# Mutating a nanobody against a GIY-YIG domain-containing protein

The target is a bacterial GIY-YIG domain-containing protein: MWYVYLLRCADATLYCGVTTDMERRLREHNAGSRGAKYTRARRPVELVCCVAQPDASSACRLEREVKQRPRAEKAAFLLARAERPPEEE

The starting nanobody, numbered sequentially, is: EVQLVESGGGLVQPGGSLTLSCAASGFVDGIKTMAWYRQAPGKKRELVAGIVNGDETIYMDSVKGRFTISRDNAKNSVYLQMNSLRAEDTAVYYCAANIGSRSKYGFYWGQGTLVTVSS

Predicted structure:
Amino acid sequence: MWYVYLLRCADATLYCGVTTDMERRLREHNAGSRGAKYTRARRPVELVCCVAQPDASSACRLEREVKQRPRAEKAAFLLARAERPPEEE
Amino acid sequence: EVQLVESGGGLVQPGGSLTLSCAASGFVDGIKTMAWYRQAPGKKRELVAGIVNGDETIYMDSVKGRFTISRDNAKNSVYLQMNSLRAEDTAVYYCAANIGSRSKYGFYWGQGTLVTVSS
């Protein structure tokens, strides 16, 4: 399962990324040397939202689309791509 | 595990008002984003309104000025005040919570509450 996620950094800027392990990636963004240069300079960061995608191609495409949106629209754009889990249908 | 319980749906005349409620229970630590979605028959589910980062609100364009989302952090509840309702607002409304905790990342969904706007 791939996740496209949006983080709020300490300076109120937003960071968008993709991962298959949201817990590990969020930990990496907040500690150590394995996070992105952008977020390491702006710790602590917190998760705003994340949306599941079926594969890497769809996740990367969504990430690119979110990055192109104005800051005020990024969360709404990403949340609009949330899908109901298929269980109990 | 998180459970979401919606209430407040019903039948209302055009121009009327309804308040939807959604209470989150269970492991609610780390819920930063709660949102309302709706799905009309034969249409795709769409985001209606959300609260992100605790208090930043977002709305779809068609509901701006008519709907107000609010949150009670102590109760882990979110509310959607719907005013000046129109027939196009008829849909099943779903509450969702975005979790950044130990168990599962992504959205937890309620069962939905039906809102019908008709004469």
């Amino acid at each position: 399962m791939w996740y496209v996620y949006l983080l709020r950094c300490a300076d109120a800027t937003l960071y968008c990324g993709v991962t298959t392990d949201m817990e590990r990636r969020l930990r990496e963004h907040n500690a150590g040397s394995r996070g992105a240069k952008y977020t390491r300079a702006r710790r602590p960061v917190e998760l705003v939202c994340c949306v599941a995608q079926p594969d890497a191609s769809s996740a990367c495409r969504l990430e690119r689309e979110v990055k192109q949106r104005p800051r005020a629209e990024k969360a709404a754009f990403l949340l609009a791509r949330a899908e109901r889990p298929p269980e109990e249908e | 595990e998180v459970q979401l319980v919606e209430s407040g749906g019903g039948l209302v005349q055009p121009g009327g008002s309804l308040t939807l409620s959604c209470a989150a229970s269970g492991f609610v630590d780390g819920i930063k984003t709660m949102a309302w979605y709706r799905q009309a028959p034969g249409k795709k589910r769409e985001l209606v309104a959300g609260i992100v980062n605790g208090d930043e609100t977002i709305y779809m364009d068609s509901v701006k000025g008519r709907f107000t989302i609010s949150r009670d952090n102590a109760k882990n509840s979110v509310y959607l005040q719907m005013n000046s309702l129109r027939a196009e607002d008829t849909a099943v409304y779903y509450c969702a919570a975005n979790i950044g905790s130990r168990s599962k990342y992504g959205f937890y969904w309620g069962q939905g509450t039906l809102v019908t706007v008709s004469s």

All structures are computed, and each mutation's effect is inferred from the predicted interface rather than measured.

## CDR1 and the target's strand

The first mutant changes threonine 33 to valine in CDR1 and is predicted to strengthen binding. Thr33 hydrogen-bonds to the backbone of target Val48, in a strand, and rests against target Leu79, in a helix. Val33 keeps only the leucine contact, suggesting that a small nonpolar side chain is worth more here than the bond. This mutant becomes the template, the design on which further mutations are made and judged.

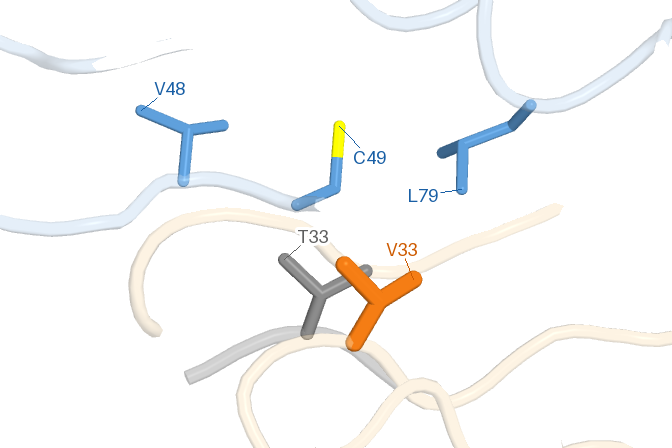
Threonine 33 to valine, with the old side chain gray, the new one orange, and target Val48, Cys49 and Leu79 blue. In every panel, a dashed line is a polar contact in that particular model; the text goes by what most predictions agree on, which may be fewer bonds.

## CDR3 and the helix around target Glu23

Changing tyrosine 105 to arginine in CDR3 is predicted to weaken binding. The tyrosine lies against target Tyr3, Met22, Glu23, Leu26, Leu47 and Cys50, whereas arginine only grazes Tyr3. A flexible, charged chain probably covers this largely nonpolar patch less well than a ring.

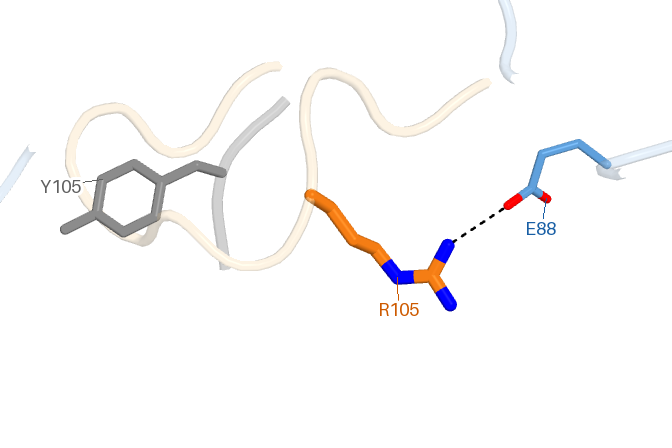
Tyrosine 105 to arginine, with target Glu88 and the old binder overlaid on the new pose.

Combining asparagine 53 to tyrosine, asparagine 98 to arginine, glycine 100 to alanine and tyrosine 105 to proline gives a predicted loss. Arg98 trades a hydrogen bond to the target's Cys50 backbone for a salt bridge with Glu23, and Tyr53 in CDR2 forms a backbone bond with target Val48. However, Pro105 retains only Glu23 from the tyrosine's patch, and the binder shifts position.

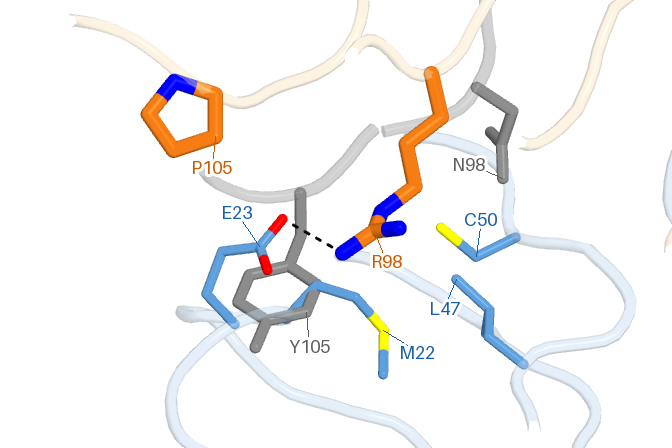
Tyrosine 105 to proline and asparagine 98 to arginine, overlaid near target Met22, Glu23, Leu47 and Cys50.

Together, valine 33 to tryptophan, asparagine 98 to leucine, tyrosine 105 to asparagine and glycine 106 to aspartate are predicted to impair binding severely. Trp33 bonds to the target's Val48 backbone, but Leu98, lacking an amide side chain, loses the bond to Cys50. Asn105 and Asp106 hardly reach the target, so a loosened CDR3 is a plausible cause.

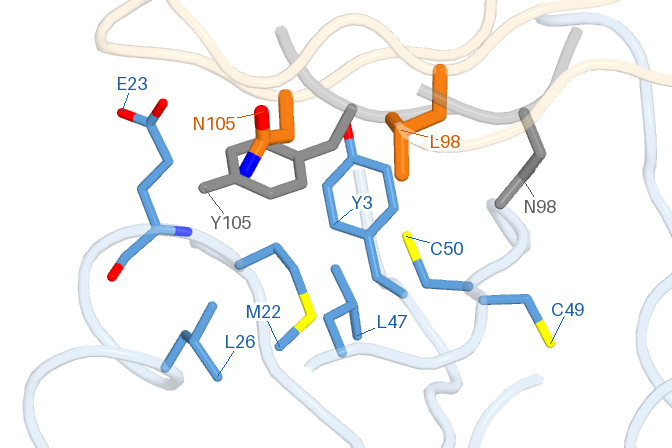
Tyrosine 105 to asparagine and asparagine 98 to leucine, near target Tyr3, Glu23, Cys49 and Cys50.

For isoleucine 58 to threonine, isoleucine 99 to glutamine, tyrosine 105 to leucine and phenylalanine 107 to valine, the predicted effect is negative. Leu105 holds only target Met22 and Glu23, while Val107 gives up target Leu79 and Ala82. Both are hydrophobic, but they seem too small to replace the rings.

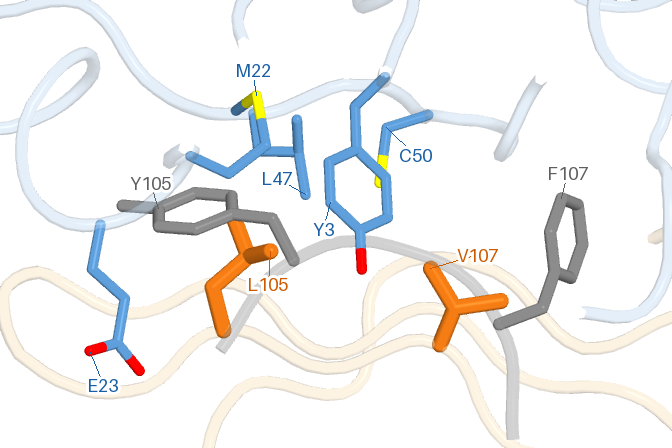
Tyrosine 105 to leucine and phenylalanine 107 to valine, overlaid near target Tyr3, Met22, Glu23 and Cys50.

## The loops around target Arg8, Val48 and Glu23

Changing lysine 32 to leucine, valine 52 to glutamate, isoleucine 58 to phenylalanine and serine 103 to asparagine is predicted to improve binding. In CDR1, Leu32 extends the lysine's contact with target Leu47 along the strand to Val48 and Cys49. In CDR2, Glu52 forms a salt bridge with target Arg8, and Phe58 covers target Ala76 and Leu79 instead of Ala75 and Ala76. Asn103 bonds through its backbone to target Glu23. No mutation can take sole credit, and all four enter the template.

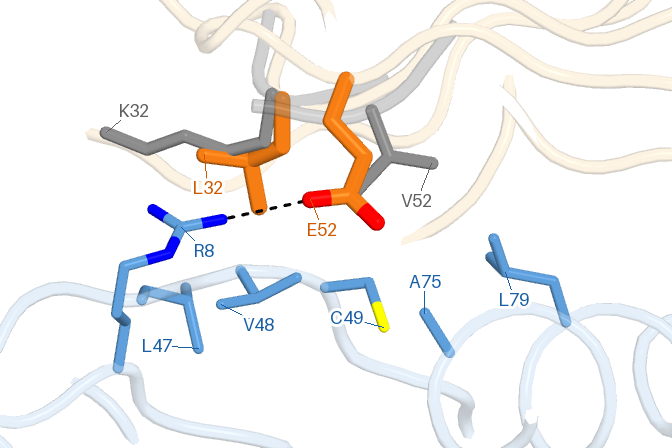
Lysine 32 to leucine and valine 52 to glutamate, near target Arg8, Leu47, Val48 and Cys49.

Mutating glycine 100 to leucine in CDR3 brings a predicted gain. Glycine skims target Leu47 and leucine has no stable partner, so direct contact does not explain the result. Replacing a flexible glycine may reshape the loop: the backbone of Tyr105 now bonds to target Glu23, while that of Arg102 lets go. Leu100 joins the template.

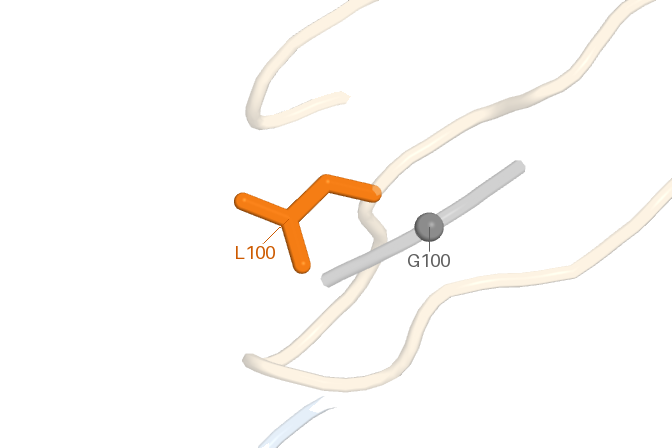
Glycine 100 to leucine, overlaid, with no target residue close enough to draw.

A mutant with leucine 32 to methionine, valine 33 to isoleucine, asparagine 103 to arginine and lysine 104 to tyrosine shows a large predicted loss. Met32 and Ile33 touch more of the target's strand, but target Glu23 loses both its salt bridge with Lys104 and its bond to the Tyr105 backbone. These polar links may outweigh the added nonpolar contact.

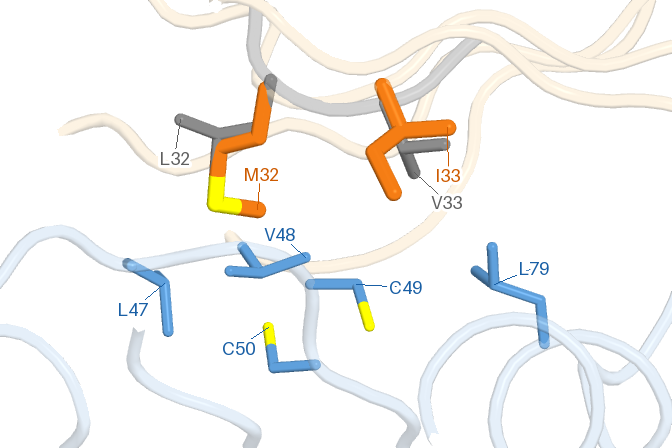
Leucine 32 to methionine and valine 33 to isoleucine, near target Leu47, Val48, Cys49 and Leu79.

Changing glycine 106 to arginine leaves predicted binding about the same. Neither residue engages the target steadily from this CDR3 position, and the template keeps glycine.

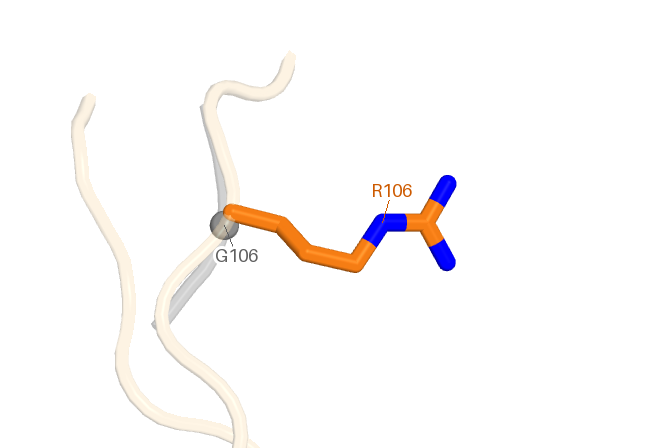
Glycine 106 to arginine, with no target residue close enough to draw.

Mutating valine 33 to tryptophan alone is predicted to weaken binding. Trp33 keeps target Cys49 and Leu79 and adds a bond to the Val48 backbone, but the binder's Phe58 and Asn98 lose contact with Leu79 and Cys49, respectively. The bulky ring may crowd its neighbours.

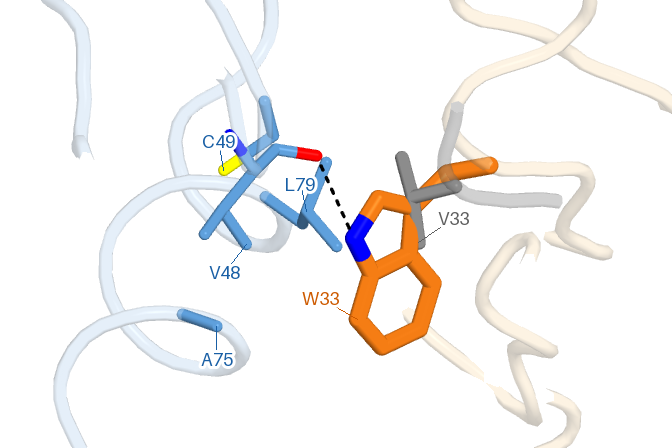
Valine 33 to tryptophan, near target Val48, Cys49, Ala75 and Leu79.

With leucine 32 to methionine, glutamate 52 to methionine, asparagine 98 to tyrosine and tyrosine 105 to tryptophan, the predicted effect is strongly negative. Tyr98 preserves the bond to target Cys50, but Met32 loosens from the strand and Met52 cannot pair with target Arg8. Trp105 keeps only target Leu47, hinting that not every ring fits there, although the combination hides each mutation's share.

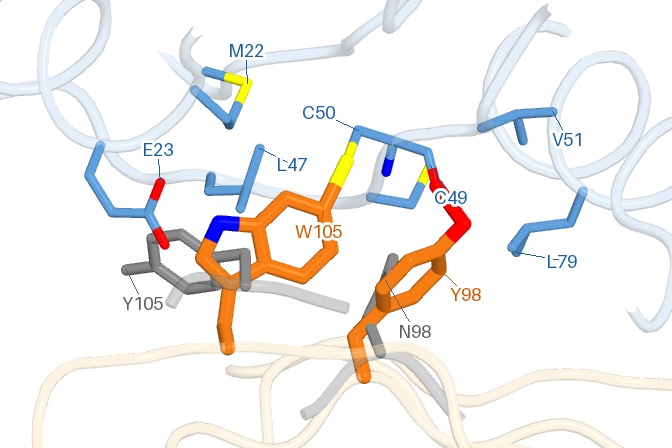
Tyrosine 105 to tryptophan and asparagine 98 to tyrosine, near target Met22, Glu23, Leu47 and Cys50.

## Around binder positions 105 and 33

On its own, tyrosine 105 to asparagine is predicted to impair binding. The small polar residue leaves target Met22, Glu23, Leu26 and Leu47 and bonds to the backbone of target Glu83 as the binder repositions. That bond apparently cannot replace the surface the ring covered.

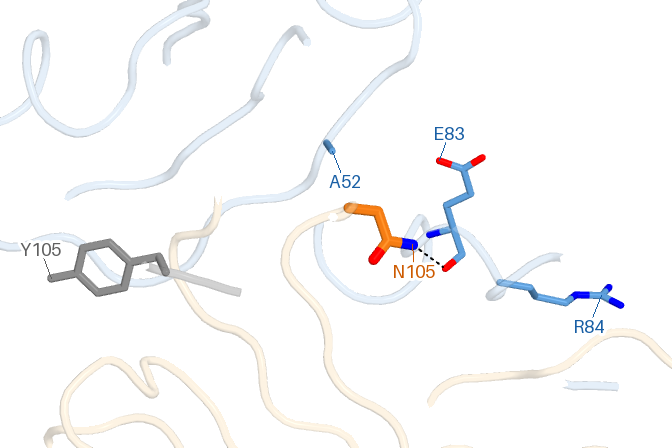
Tyrosine 105 to asparagine, overlaid near target Ala52, Glu83 and Arg84.

Changing methionine 34 to threonine in CDR1 is predicted to be roughly neutral. Neither side chain has a lasting target contact, and Met34 stays.

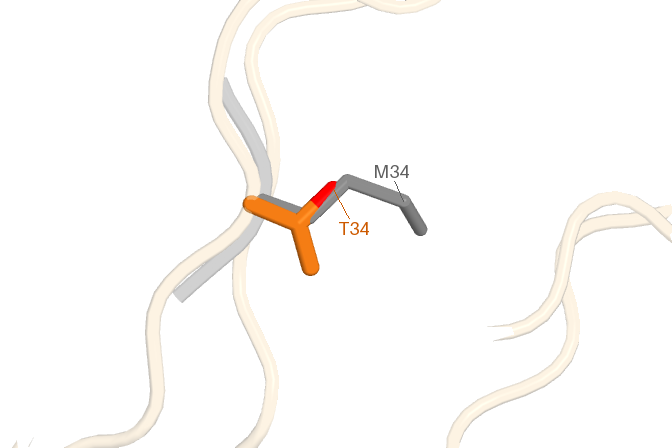
Methionine 34 to threonine, with no target residue close enough to draw.

Mutating valine 33 to phenylalanine yields a predicted loss. The ring meets the same target residues, Cys49 and Leu79, while neighbouring Leu32 loses target Val48. As with tryptophan, extra bulk seems to disturb nearby contacts.

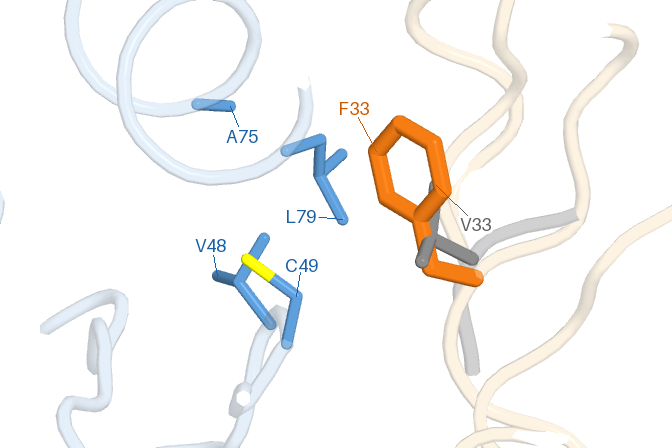
Valine 33 to phenylalanine, near target Val48, Cys49, Ala75 and Leu79.

Combining valine 28 to threonine, arginine 102 to aspartate, lysine 104 to arginine and tyrosine 105 to glycine is predicted to weaken binding. Positions 28 and 102 have no steady target contact before or after. Arg104 keeps the positive charge but loses the salt bridge to target Glu23, and Gly105 has no side chain to cover the tyrosine's patch. Either could contribute.

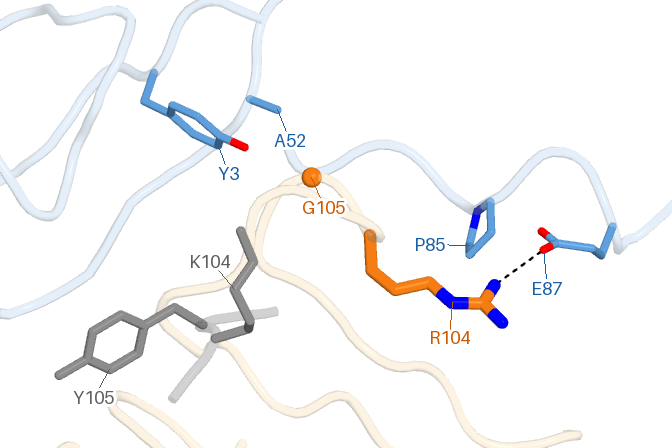
Tyrosine 105 to glycine and lysine 104 to arginine, overlaid near target Tyr3, Ala52, Pro85 and Glu87.

## CDR2 and target Arg8

For valine 28 to isoleucine, aspartate 29 to serine, glutamate 52 to leucine and tyrosine 105 to alanine, the predicted effect is negative. The two CDR1 positions remain out of steady contact. Leu52 drops the salt bridge to target Arg8, and Ala105 settles against target Tyr3, leaving the helix around Glu23.

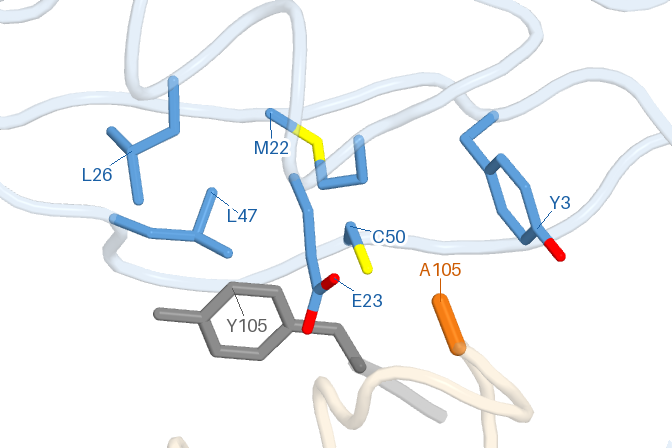
Tyrosine 105 to alanine, near target Tyr3, Met22, Glu23, Leu26 and Leu47.

Changing only glutamate 52 to leucine makes little predicted difference. Leu52 keeps target Val48 but loses Arg8, so the salt bridge appears dispensable. This points to Ala105 as the likelier cause of the preceding loss. The template retains Glu52.

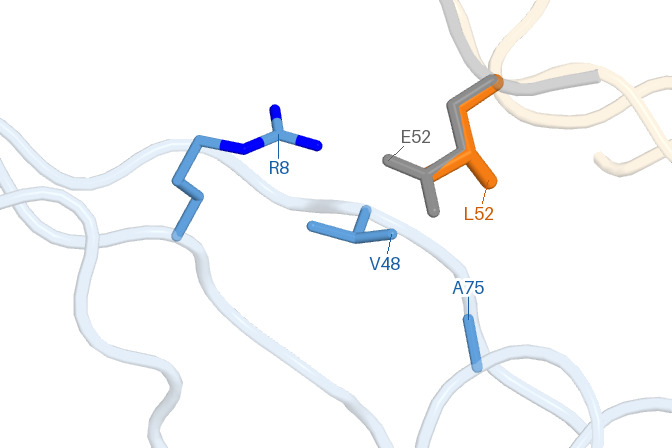
Glutamate 52 to leucine, near target Arg8, Val48 and Ala75.

## The whole interface

The best design carries Leu32, Val33, Glu52, Phe58, Leu100 and Asn103. Its interface is confidently modelled, and it is predicted to bind far better than the starting nanobody.

Its sequence is: EVQLVESGGGLVQPGGSLTLSCAASGFVDGILVMAWYRQAPGKKRELVAGIENGDETFYMDSVKGRFTISRDNAKNSVYLQMNSLRAEDTAVYYCAANILSRNKYGFYWGQGTLVTVSS

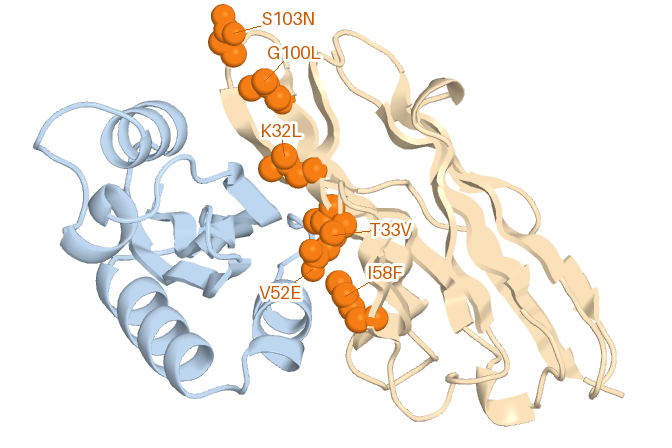
The final complex, with the target pale blue, the binder pale orange and the mutated side chains as orange spheres.

The predictions favor tyrosine at binder position 105, covering target Met22, Glu23, Leu26 and Leu47, since every mutant that replaces it fares worse. They also favor leucine over glycine at 100, probably for an indirect reason. Lys104 pairs with target Glu23 and Asn98 bonds to the target's Cys50 backbone. Both look worth keeping, though neither is tested alone.

Along the target's strand and its Leu79 helix, the predictions favor nonpolar side chains: a compact valine at 33 and, on evidence from a combined mutant, Leu32 and Phe58. The binder's Phe107 and framework residues Tyr37, Arg45, Leu47 and Trp109 extend the interface over that helix and the following loop. Position 52 accepts glutamate or leucine.

The predictions argue against bulky rings at 33 and against giving up Tyr105, even when the mutant gains a hydrogen bond or salt bridge in return.